Interviewer: This site on a DUF4334 domain-containing protein from Dietzia mixes greasy methionines and prolines with charged side chains and exposed backbone. How does a helical minibinder of 83 residues suit both kinds of surface?

The target is MWDALEPARVDEIAGSRWRGTGLDTGHPMYGTLGTMHWWGKDFTNARKVDPILVTDESGEIVPDTSATGGGGASLWEVSFRGRPTASMVYDRLPVIDHFAVVTSGSDGRPTTLLAVMNGRGTVHEGEHFWFVLERDG

The starting binder is MSEFEEMARALAQKILEMEESGEPISREEADEVFSMLEELLRQARREQREAKRDDDSSEDSNPMFIFLQLYFEFMDLYDRRRR

Co-folded model of the target and the binder:
């Protein structure tokens, strides 16, 4: 499915908050994100990304900066599978996520992304963790 | 030393011993470590909730961050050593 999609561009996805849904393919990160109450990511701008938003006990969506060691993430265009691809690089974890466009809105801007987790120690038994981001608003 | 710190230290030691041994890691051995990681995650969440009001410690010592570092460290080791 990834190869049939267009890679996302940073300027297309920055400036929005995104609700995340893991794909349950047997990768252990699926369960881990559930236990963490992961809600999604906030791409405030390319240099200010909150990669782990959670639903707190009151139902509010807030950043969980403790899980990322007080850091965050940033967006870059990184070559992935031979194409420049909007990617999120964590400040303090060995993780990079790559994004492709599934759906765009009437304004031509993406509304749904397919994402793949990459980086050192991110593959489980030959399989990546996959997730979907849906623009919140 | 908190219960999380004891569990994390024990798990880190186990992972280090597996790395130093140079031996392949079977699926059964990996399942045991993932089970220990799952327990550590649950403890990290519990202590994170209990410490919400007063935690001026280093972000490097935060239980959830320590958990994720061990998690990715073991996944990397297993990916390199699995059979």
């Amino acid at each position: 499915m990834w190869d049939a999609l267009e890679p996302a561009r940073v300027d297309e996805i920055a400036g929005s908050r995104w609700r995340g849904t893991g794909l349950d393919t047997g990768h252990p990160m699926y369960g881990t994100l559930g236990t963490m109450h992961w809600w999604g990511k906030d791409f405030t701008n390319a240099r200010k990304v909150d990669p782990i938003l959670v639903t707190d006990e009151s139902g509010e969506i807030v950043p969980d900066t403790s899980a990322t060691g007080g850091g965050g993430a940033s967006l870059w265009e990184v070559s992935f599978r031979g194409r420049p691809t909007a990617s999120m690089v964590y400040d303090r974890l060995p993780v990079i996520d790559h994004f492709a466009v599934v759906t765009s809105g009437s304004d031509g801007r993406p509304t749904t992304l397919l994402a793949v987790m990459n980086g050192r120690g991110t593959v489980h038994e030959g399989e990546h963790f996959w997730f979907v981001l849906e623009r919140d608003g | 030393m908190s219960e999380f710190e004891e569990m994390a230290r024990a798990l880190a030691q186990k992972i280090l011993e597996m790395e130093e041994s140079g031996e392949p890691i079977s699926r059964e051995e990996a399942d045991e470590v993932f089970s220990m990681l799952e327990e550590l995650l649950r403890q990290a969440r519990r202590e994170q909730r209990e410490a919400k009001r007063d935690d001026d410690s280093s972000e490097d010592s935060n239980p959830m961050f320590i958990f994720l570092q061990l998690y990715f460290e073991f996944m990397d080791l297993y990916d390199r050593r699995r059979r």

Designer: Mainly through its second and third helices. All the structures and effects here are computed predictions about the interface, not measurements.

Interviewer: With Asn62 to Leu, Asp79 to Ser and Arg82 to Lys in the binder, is the complex more or less stable?

Designer: Much less stable, by prediction. Leu62 loses asparagine's contact with target Ser66, while positions 79 and 82 keep similar contacts. Elsewhere, binder Arg27 and Glu59 lose packing, but no single cause stands out.

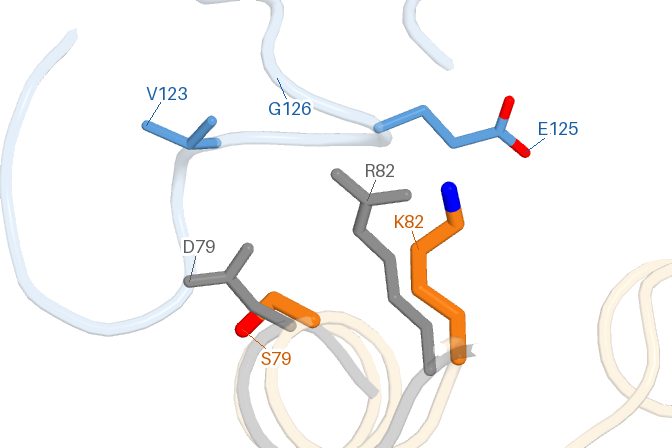
Arg82 to Lys and Asp79 to Ser near target Val123, Glu125 and Gly126, with old side chains gray, new ones orange and target residues blue. Each close-up shows one of several predicted models, with close polar atoms joined by dashes; the text counts only contacts that most of the models share.

Interviewer: Is a mutant with Arg45 to Ala, Lys52 to Glu and Arg82 to Lys likely to gain or lose affinity?

Designer: It is predicted to lose affinity. Alanine cannot replace arginine's packing and backbone hydrogen bond at target Thr35, and Lys82 only grazes target Glu125. Position 52 makes no lasting contact either way.

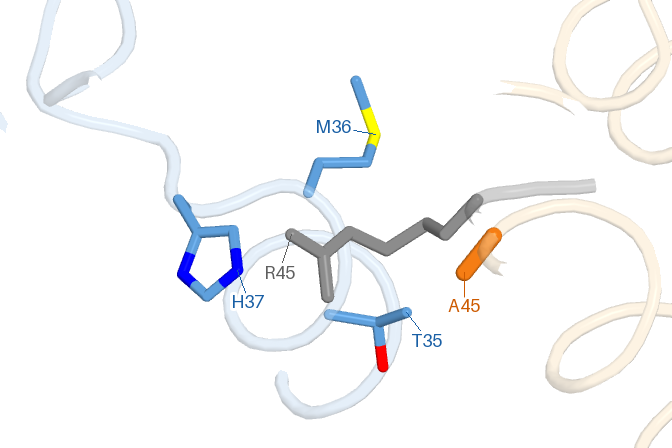
Arg45 to Ala beside target Thr35, Met36 and His37.

Interviewer: Does binding survive Leu41 to Val, Leu68 to Lys and Tyr71 to Leu intact?

Designer: No, predicted binding weakens sharply. Val41 loses target Thr32, and Leu71 gives up the ring's packing on target Pro28 and Met29 and its hydrogen bond. Lys68 brings a charge against target Met36 and Ala67, probably a costly place for one.

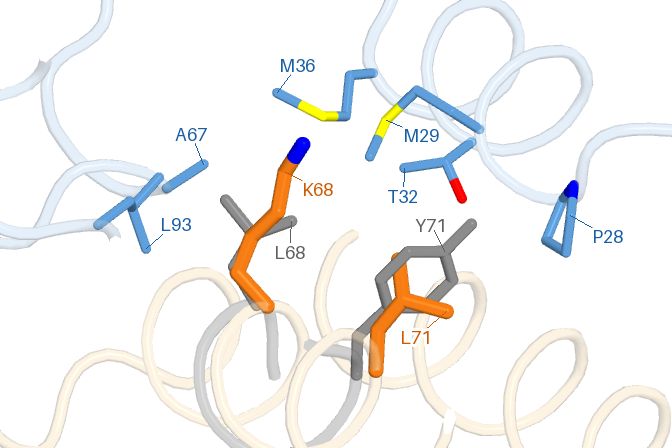
Leu68 to Lys and Tyr71 to Leu among target Pro28, Met29, Thr32, Met36, Ala67 and Leu93.

Interviewer: Are Arg45 to Phe, Phe72 to Trp and Asp79 to Phe likely to hurt the interaction?

Designer: Yes, badly, in the prediction, which finds no reliable pose. Phe72 ordinarily nestles among target Met29, Pro94, Val95, Met117 and Thr122. Tryptophan may be too large there, though either new phenylalanine could also contribute.

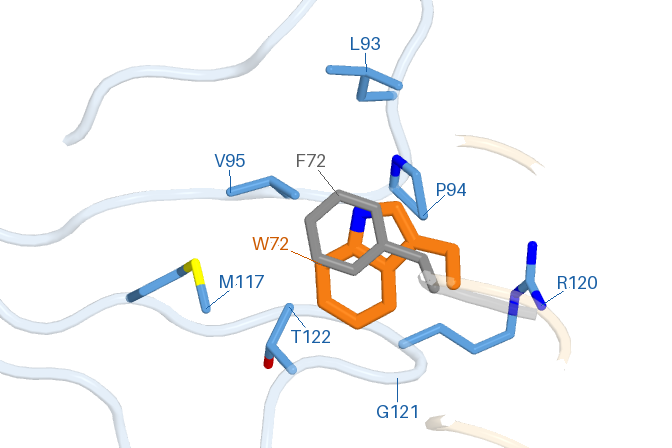
Phe72 to Trp, overlaid on the earlier pose, near target Pro94, Val95, Met117 and Thr122.

Interviewer: What does Leu68 to Phe alone do to stability?

Designer: The modelled complex is more stable, and this becomes the working design. Leucine touches target Ala67 and Leu93; phenylalanine keeps Ala67 and trades Leu93 for Met29, Thr32 and Met36. The broader ring seems to fill this largely nonpolar patch better.

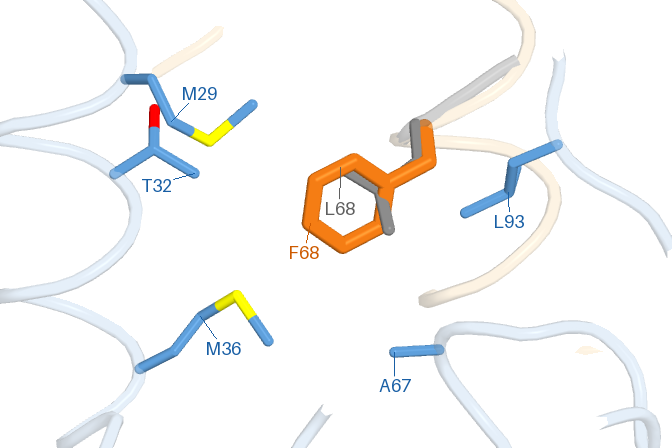
Leu68 to Phe among target Met29, Thr32, Met36, Ala67 and Leu93.

Interviewer: From there, do Arg27 to Glu, Phe68 to Gln and Phe72 to Val gain or lose affinity?

Designer: A large loss is predicted, and the pose is uncertain. Two well-packed rings disappear, and an acid replaces the arginine paired with target Glu125. Lost nonpolar packing and charge repulsion are both plausible causes.

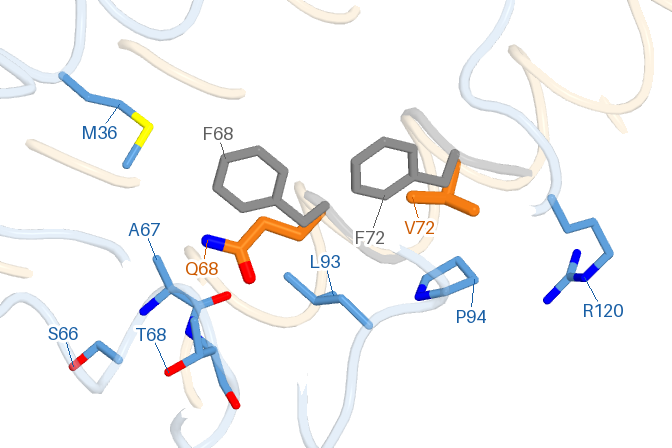
Phe68 to Gln and Phe72 to Val, overlaid on the earlier pose, near target Met36, Ala67, Leu93 and Pro94.

Interviewer: Does binding hold up under Arg45 to Leu, Tyr71 to Phe and Asp79 to Glu?

Designer: Yes, predicted binding improves, and all three join the working design. Leu45 and Phe71 shed hydrogen bonds but still pack, on target Thr35 and on Pro28 and Met29 respectively. Asp79 only brushes target Val123, whereas the longer glutamate packs there and hydrogen-bonds to the backbone of target Glu125 and Gly126. That reach may help, but the credit cannot be divided.

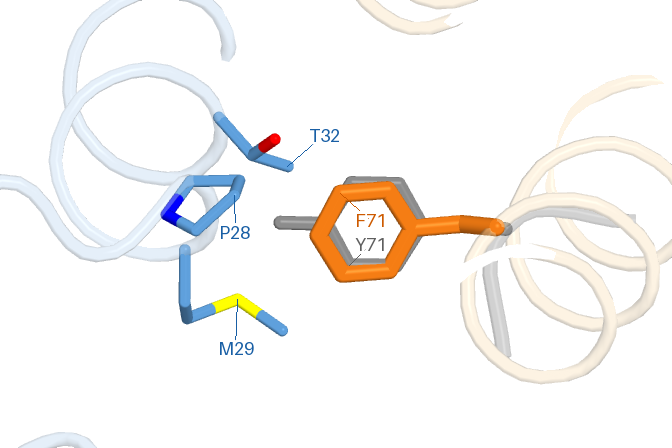
Tyr71 to Phe beside target Pro28, Met29 and Thr32.

Interviewer: Is Phe72 to Ser likely to hurt?

Designer: Yes, the modelled interaction weakens. Serine gains a hydrogen bond to the backbone of target Arg120 but abandons the pocket around target Met29, Pro94, Val95, Met117 and Thr122. That bond apparently cannot repay the lost burial.

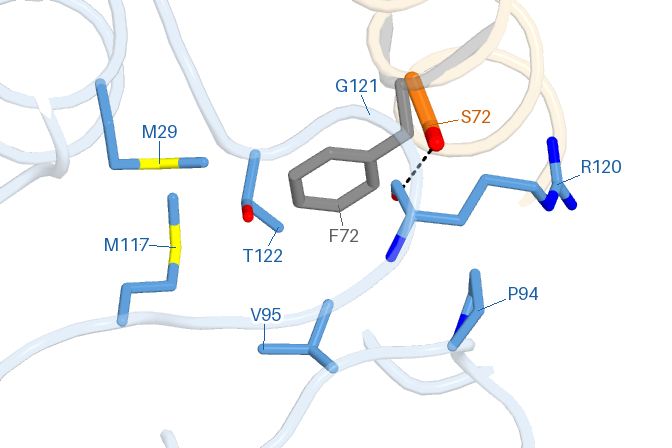
Phe72 to Ser among target Met29, Pro94, Val95, Met117, Arg120 and Thr122.

Interviewer: Would Ser58 to Gln, Met64 to Leu and Phe67 to Tyr shift stability?

Designer: Predicted stability is about equal, so the working design stays. Tyr67 adds a hydrogen bond to target Thr32, Leu64 loses target Met36, and position 58 remains without a stable contact.

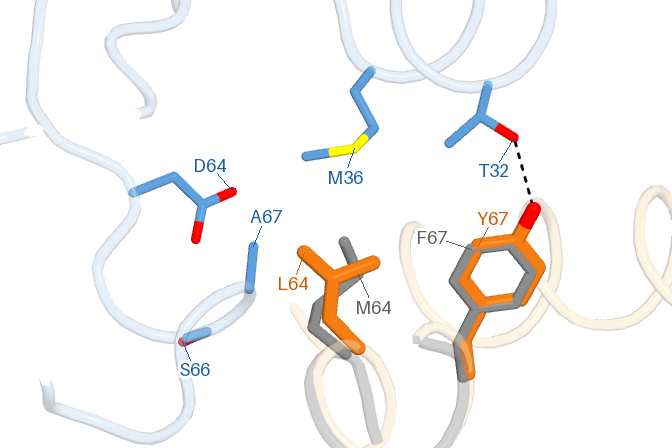
Met64 to Leu and Phe67 to Tyr near target Thr32, Met36, Ser66 and Ala67.

Interviewer: Does Met64 to Leu by itself gain or lose affinity?

Designer: Neither, according to the prediction. Leucine still packs on target Ser66 and Ala67, so methionine's extra reach to target Met36 looks dispensable.

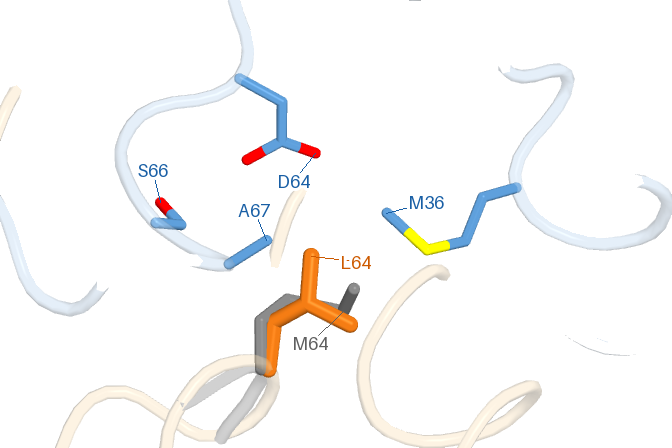
Met64 to Leu near target Met36, Asp64, Ser66 and Ala67.

Interviewer: Does binding survive Asn62 to Thr, Met75 to Thr and Glu79 to Asp?

Designer: Yes, it is predicted to stay intact. Thr62 preserves the backbone hydrogen bond to target Ser66. Thr75 keeps only target Gly121, and Asp79 loses glutamate's backbone bonds. A new salt bridge from binder Arg82 to target Glu125 may compensate.

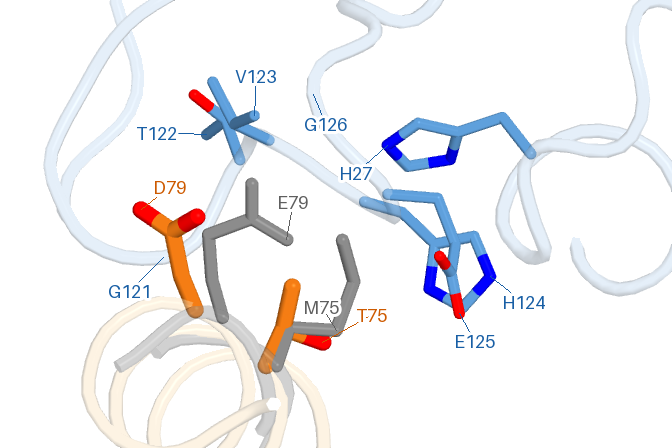
Met75 to Thr and Glu79 to Asp near target His27 and the loop from Gly121 to Gly126.

Interviewer: Would Arg27 to Leu, Met75 to Phe and Asp76 to Glu hurt the interaction?

Designer: Yes, it is expected to weaken. Leu27 cannot form the salt bridge to target Glu125, and Glu76 touches target Arg120 without aspartate's salt bridge. Phe75 keeps target His124 but exchanges His27, Gly121 and Thr122 for Pro28. Any of these could matter.

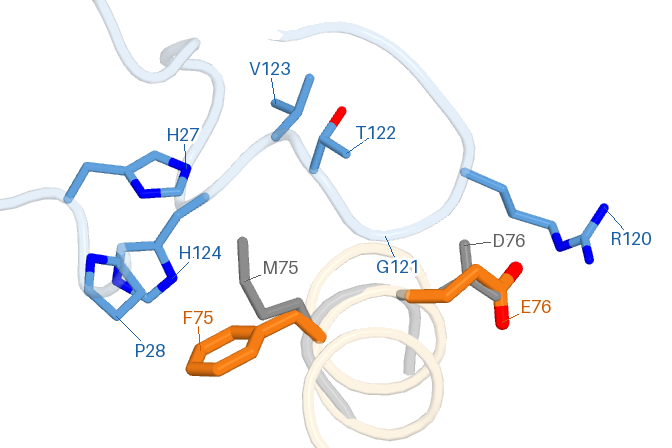
Met75 to Phe and Asp76 to Glu near target His27, Pro28, Arg120, Gly121 and His124.

Interviewer: Is the complex more or less stable with Phe65 to Tyr?

Designer: About equally stable, as modelled. Both rings lie against target Thr68, Gly69, Arg92 and Leu93. The hydroxyl adds a bond to that arginine's backbone, perhaps only replacing bonds to water.

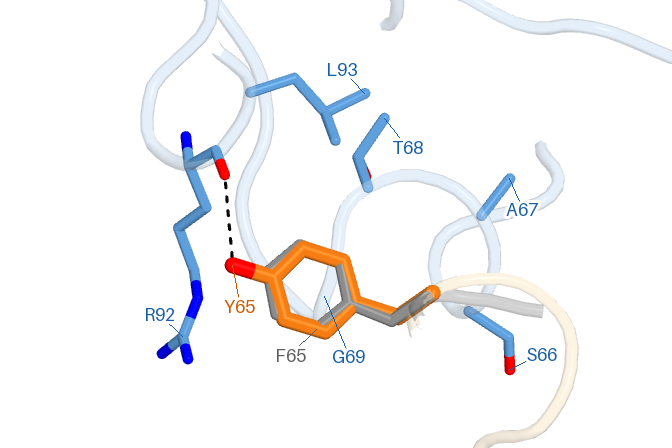
Phe65 to Tyr beside target Thr68, Gly69, Arg92 and Leu93.

Interviewer: Which way does affinity go with Phe34 to Leu, Asp60 to Glu and Asp76 to Trp?

Designer: Predicted affinity holds. Leu34 keeps target Pro28 but loses His124, and the aspartates' salt bridges to target Arg92 and Arg120 both vanish. Trp76 packs on target Arg120 and Gly121, which may offset the losses.

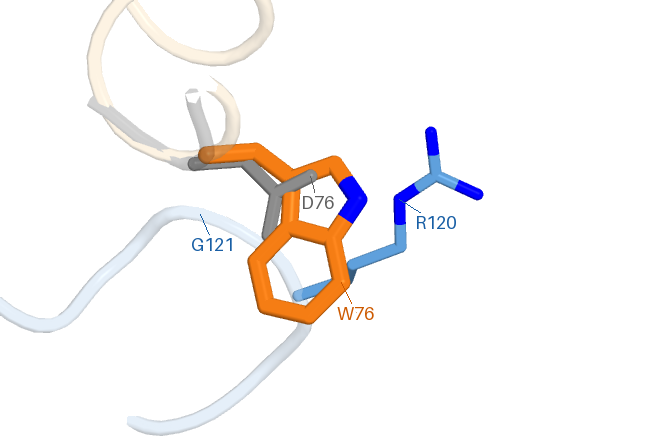
Asp76 to Trp beside target Arg120 and Gly121.

Interviewer: Does binding come through Gln48 to Arg, Glu59 to His and Arg82 to Gln intact?

Designer: Yes, the prediction hardly moves. Arg48 turns a hydrogen bond with target Asp64 into a salt bridge, while His59 leaves target Gly69 and Gly70, and Gln82 scarcely reaches target Glu125. Gains and losses may cancel.

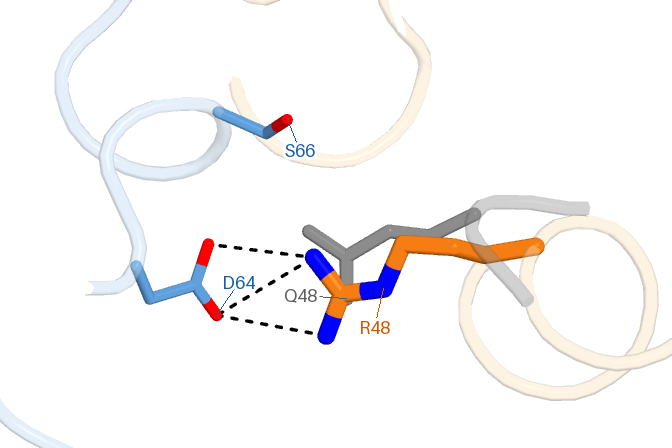
Gln48 to Arg near target Asp64 and Ser66.

Interviewer: Are Leu41 to Ile, Phe71 to Tyr and Glu79 to Lys likely to do harm?

Designer: Yes, predicted binding weakens. Ile41 loses leucine's close packing on target Thr32, Thr35 and Met36, possibly because it branches nearer the backbone. Lys79 loses the backbone bonds to target Glu125 and Gly126. Tyr71 regains its hydrogen bonds, without rescuing the mutant.

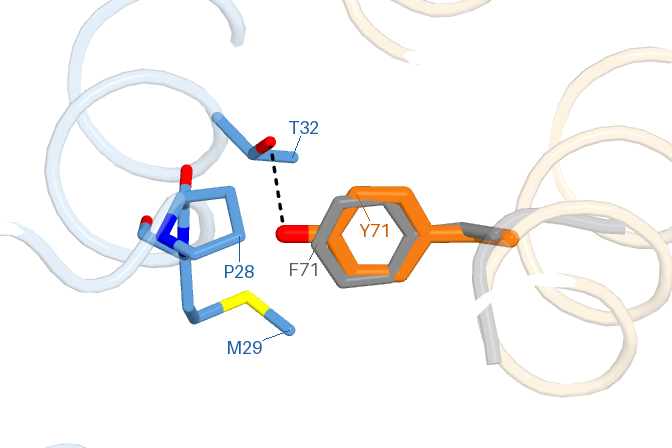
Phe71 to Tyr beside target Pro28, Met29 and Thr32.

Interviewer: How stable is the complex with Glu38 to Ile, Asp60 to Glu and Asp76 to Phe?

Designer: About as stable as the working design, by computation. Position 38 only skims the target either way. Both aspartate salt bridges go again, with a ring resting on target Arg120 and Gly121, so neither bridge appears essential in this setting.

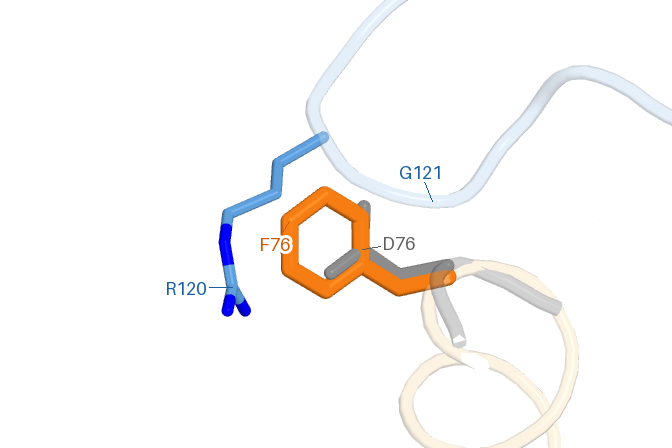
Asp76 to Phe beside target Arg120 and Gly121.

Interviewer: Do Asn62 to Val, Met64 to Leu and Phe68 to Met gain or lose affinity?

Designer: Neither is predicted. Val62 loses target Ser66, Leu64 loses target Met36, and Met68 keeps only target Met36 and Ala67 of the ring's partners. The contacts do not explain why this costs so little.

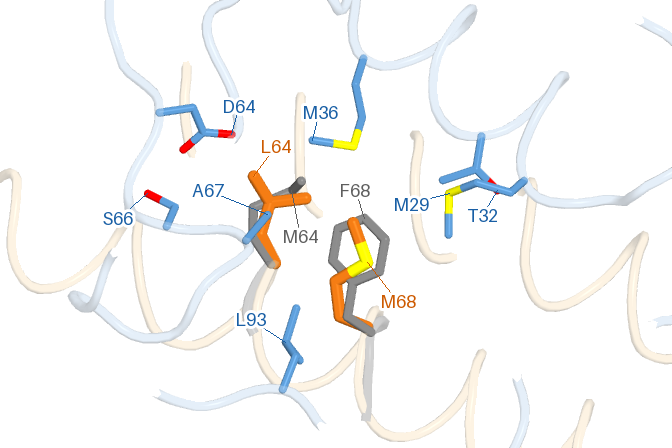
Phe68 to Met and Met64 to Leu near target Met29, Thr32, Met36, Ser66 and Ala67.

Interviewer: Which design is best overall?

Designer: The one carrying Arg45 to Leu, Leu68 to Phe, Tyr71 to Phe and Asp79 to Glu. Its predicted binding is far better than the start's, with a confidently modelled interface.

Its sequence is MSEFEEMARALAQKILEMEESGEPISREEADEVFSMLEELLRQALREQREAKRDDDSSEDSNPMFIFFQLFFEFMDLYERRRR

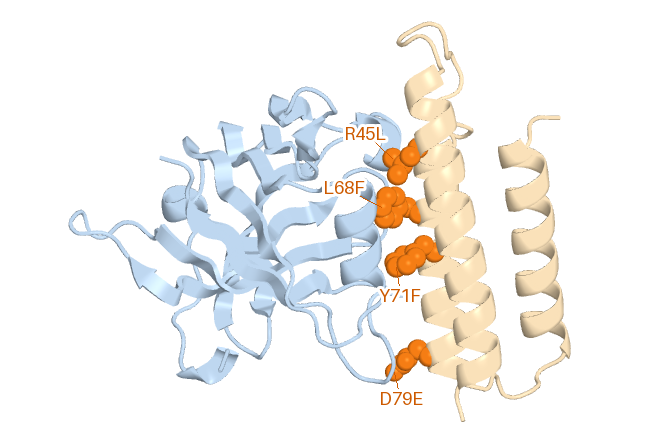
The final complex, with the target pale blue, the binder pale orange and side chains that differ from the start as orange spheres.

Interviewer: What does this target want from a binder?

Designer: The predictions favor a nonpolar core on the third helix: Phe72 in the pocket by target Pro94 and Val95, Phe68 against target Met29 and Met36, and rings at 65 and 71. Methionine can serve at 68, at least alongside other changes. On the second helix, they favor leucines at 41 and 45 against target Thr35. Around target Glu125, they support keeping binder Arg27 and Glu79, though neither is tested alone. Binder positions 60, 64 and 76 look tolerant.

They disfavor serine at 72 and, less certainly because the changes come in groups, valine or tryptophan there, lysine or glutamine at 68, and valine or isoleucine at 41. Extra hydrogen bonds look like a poor exchange for nonpolar packing in this core.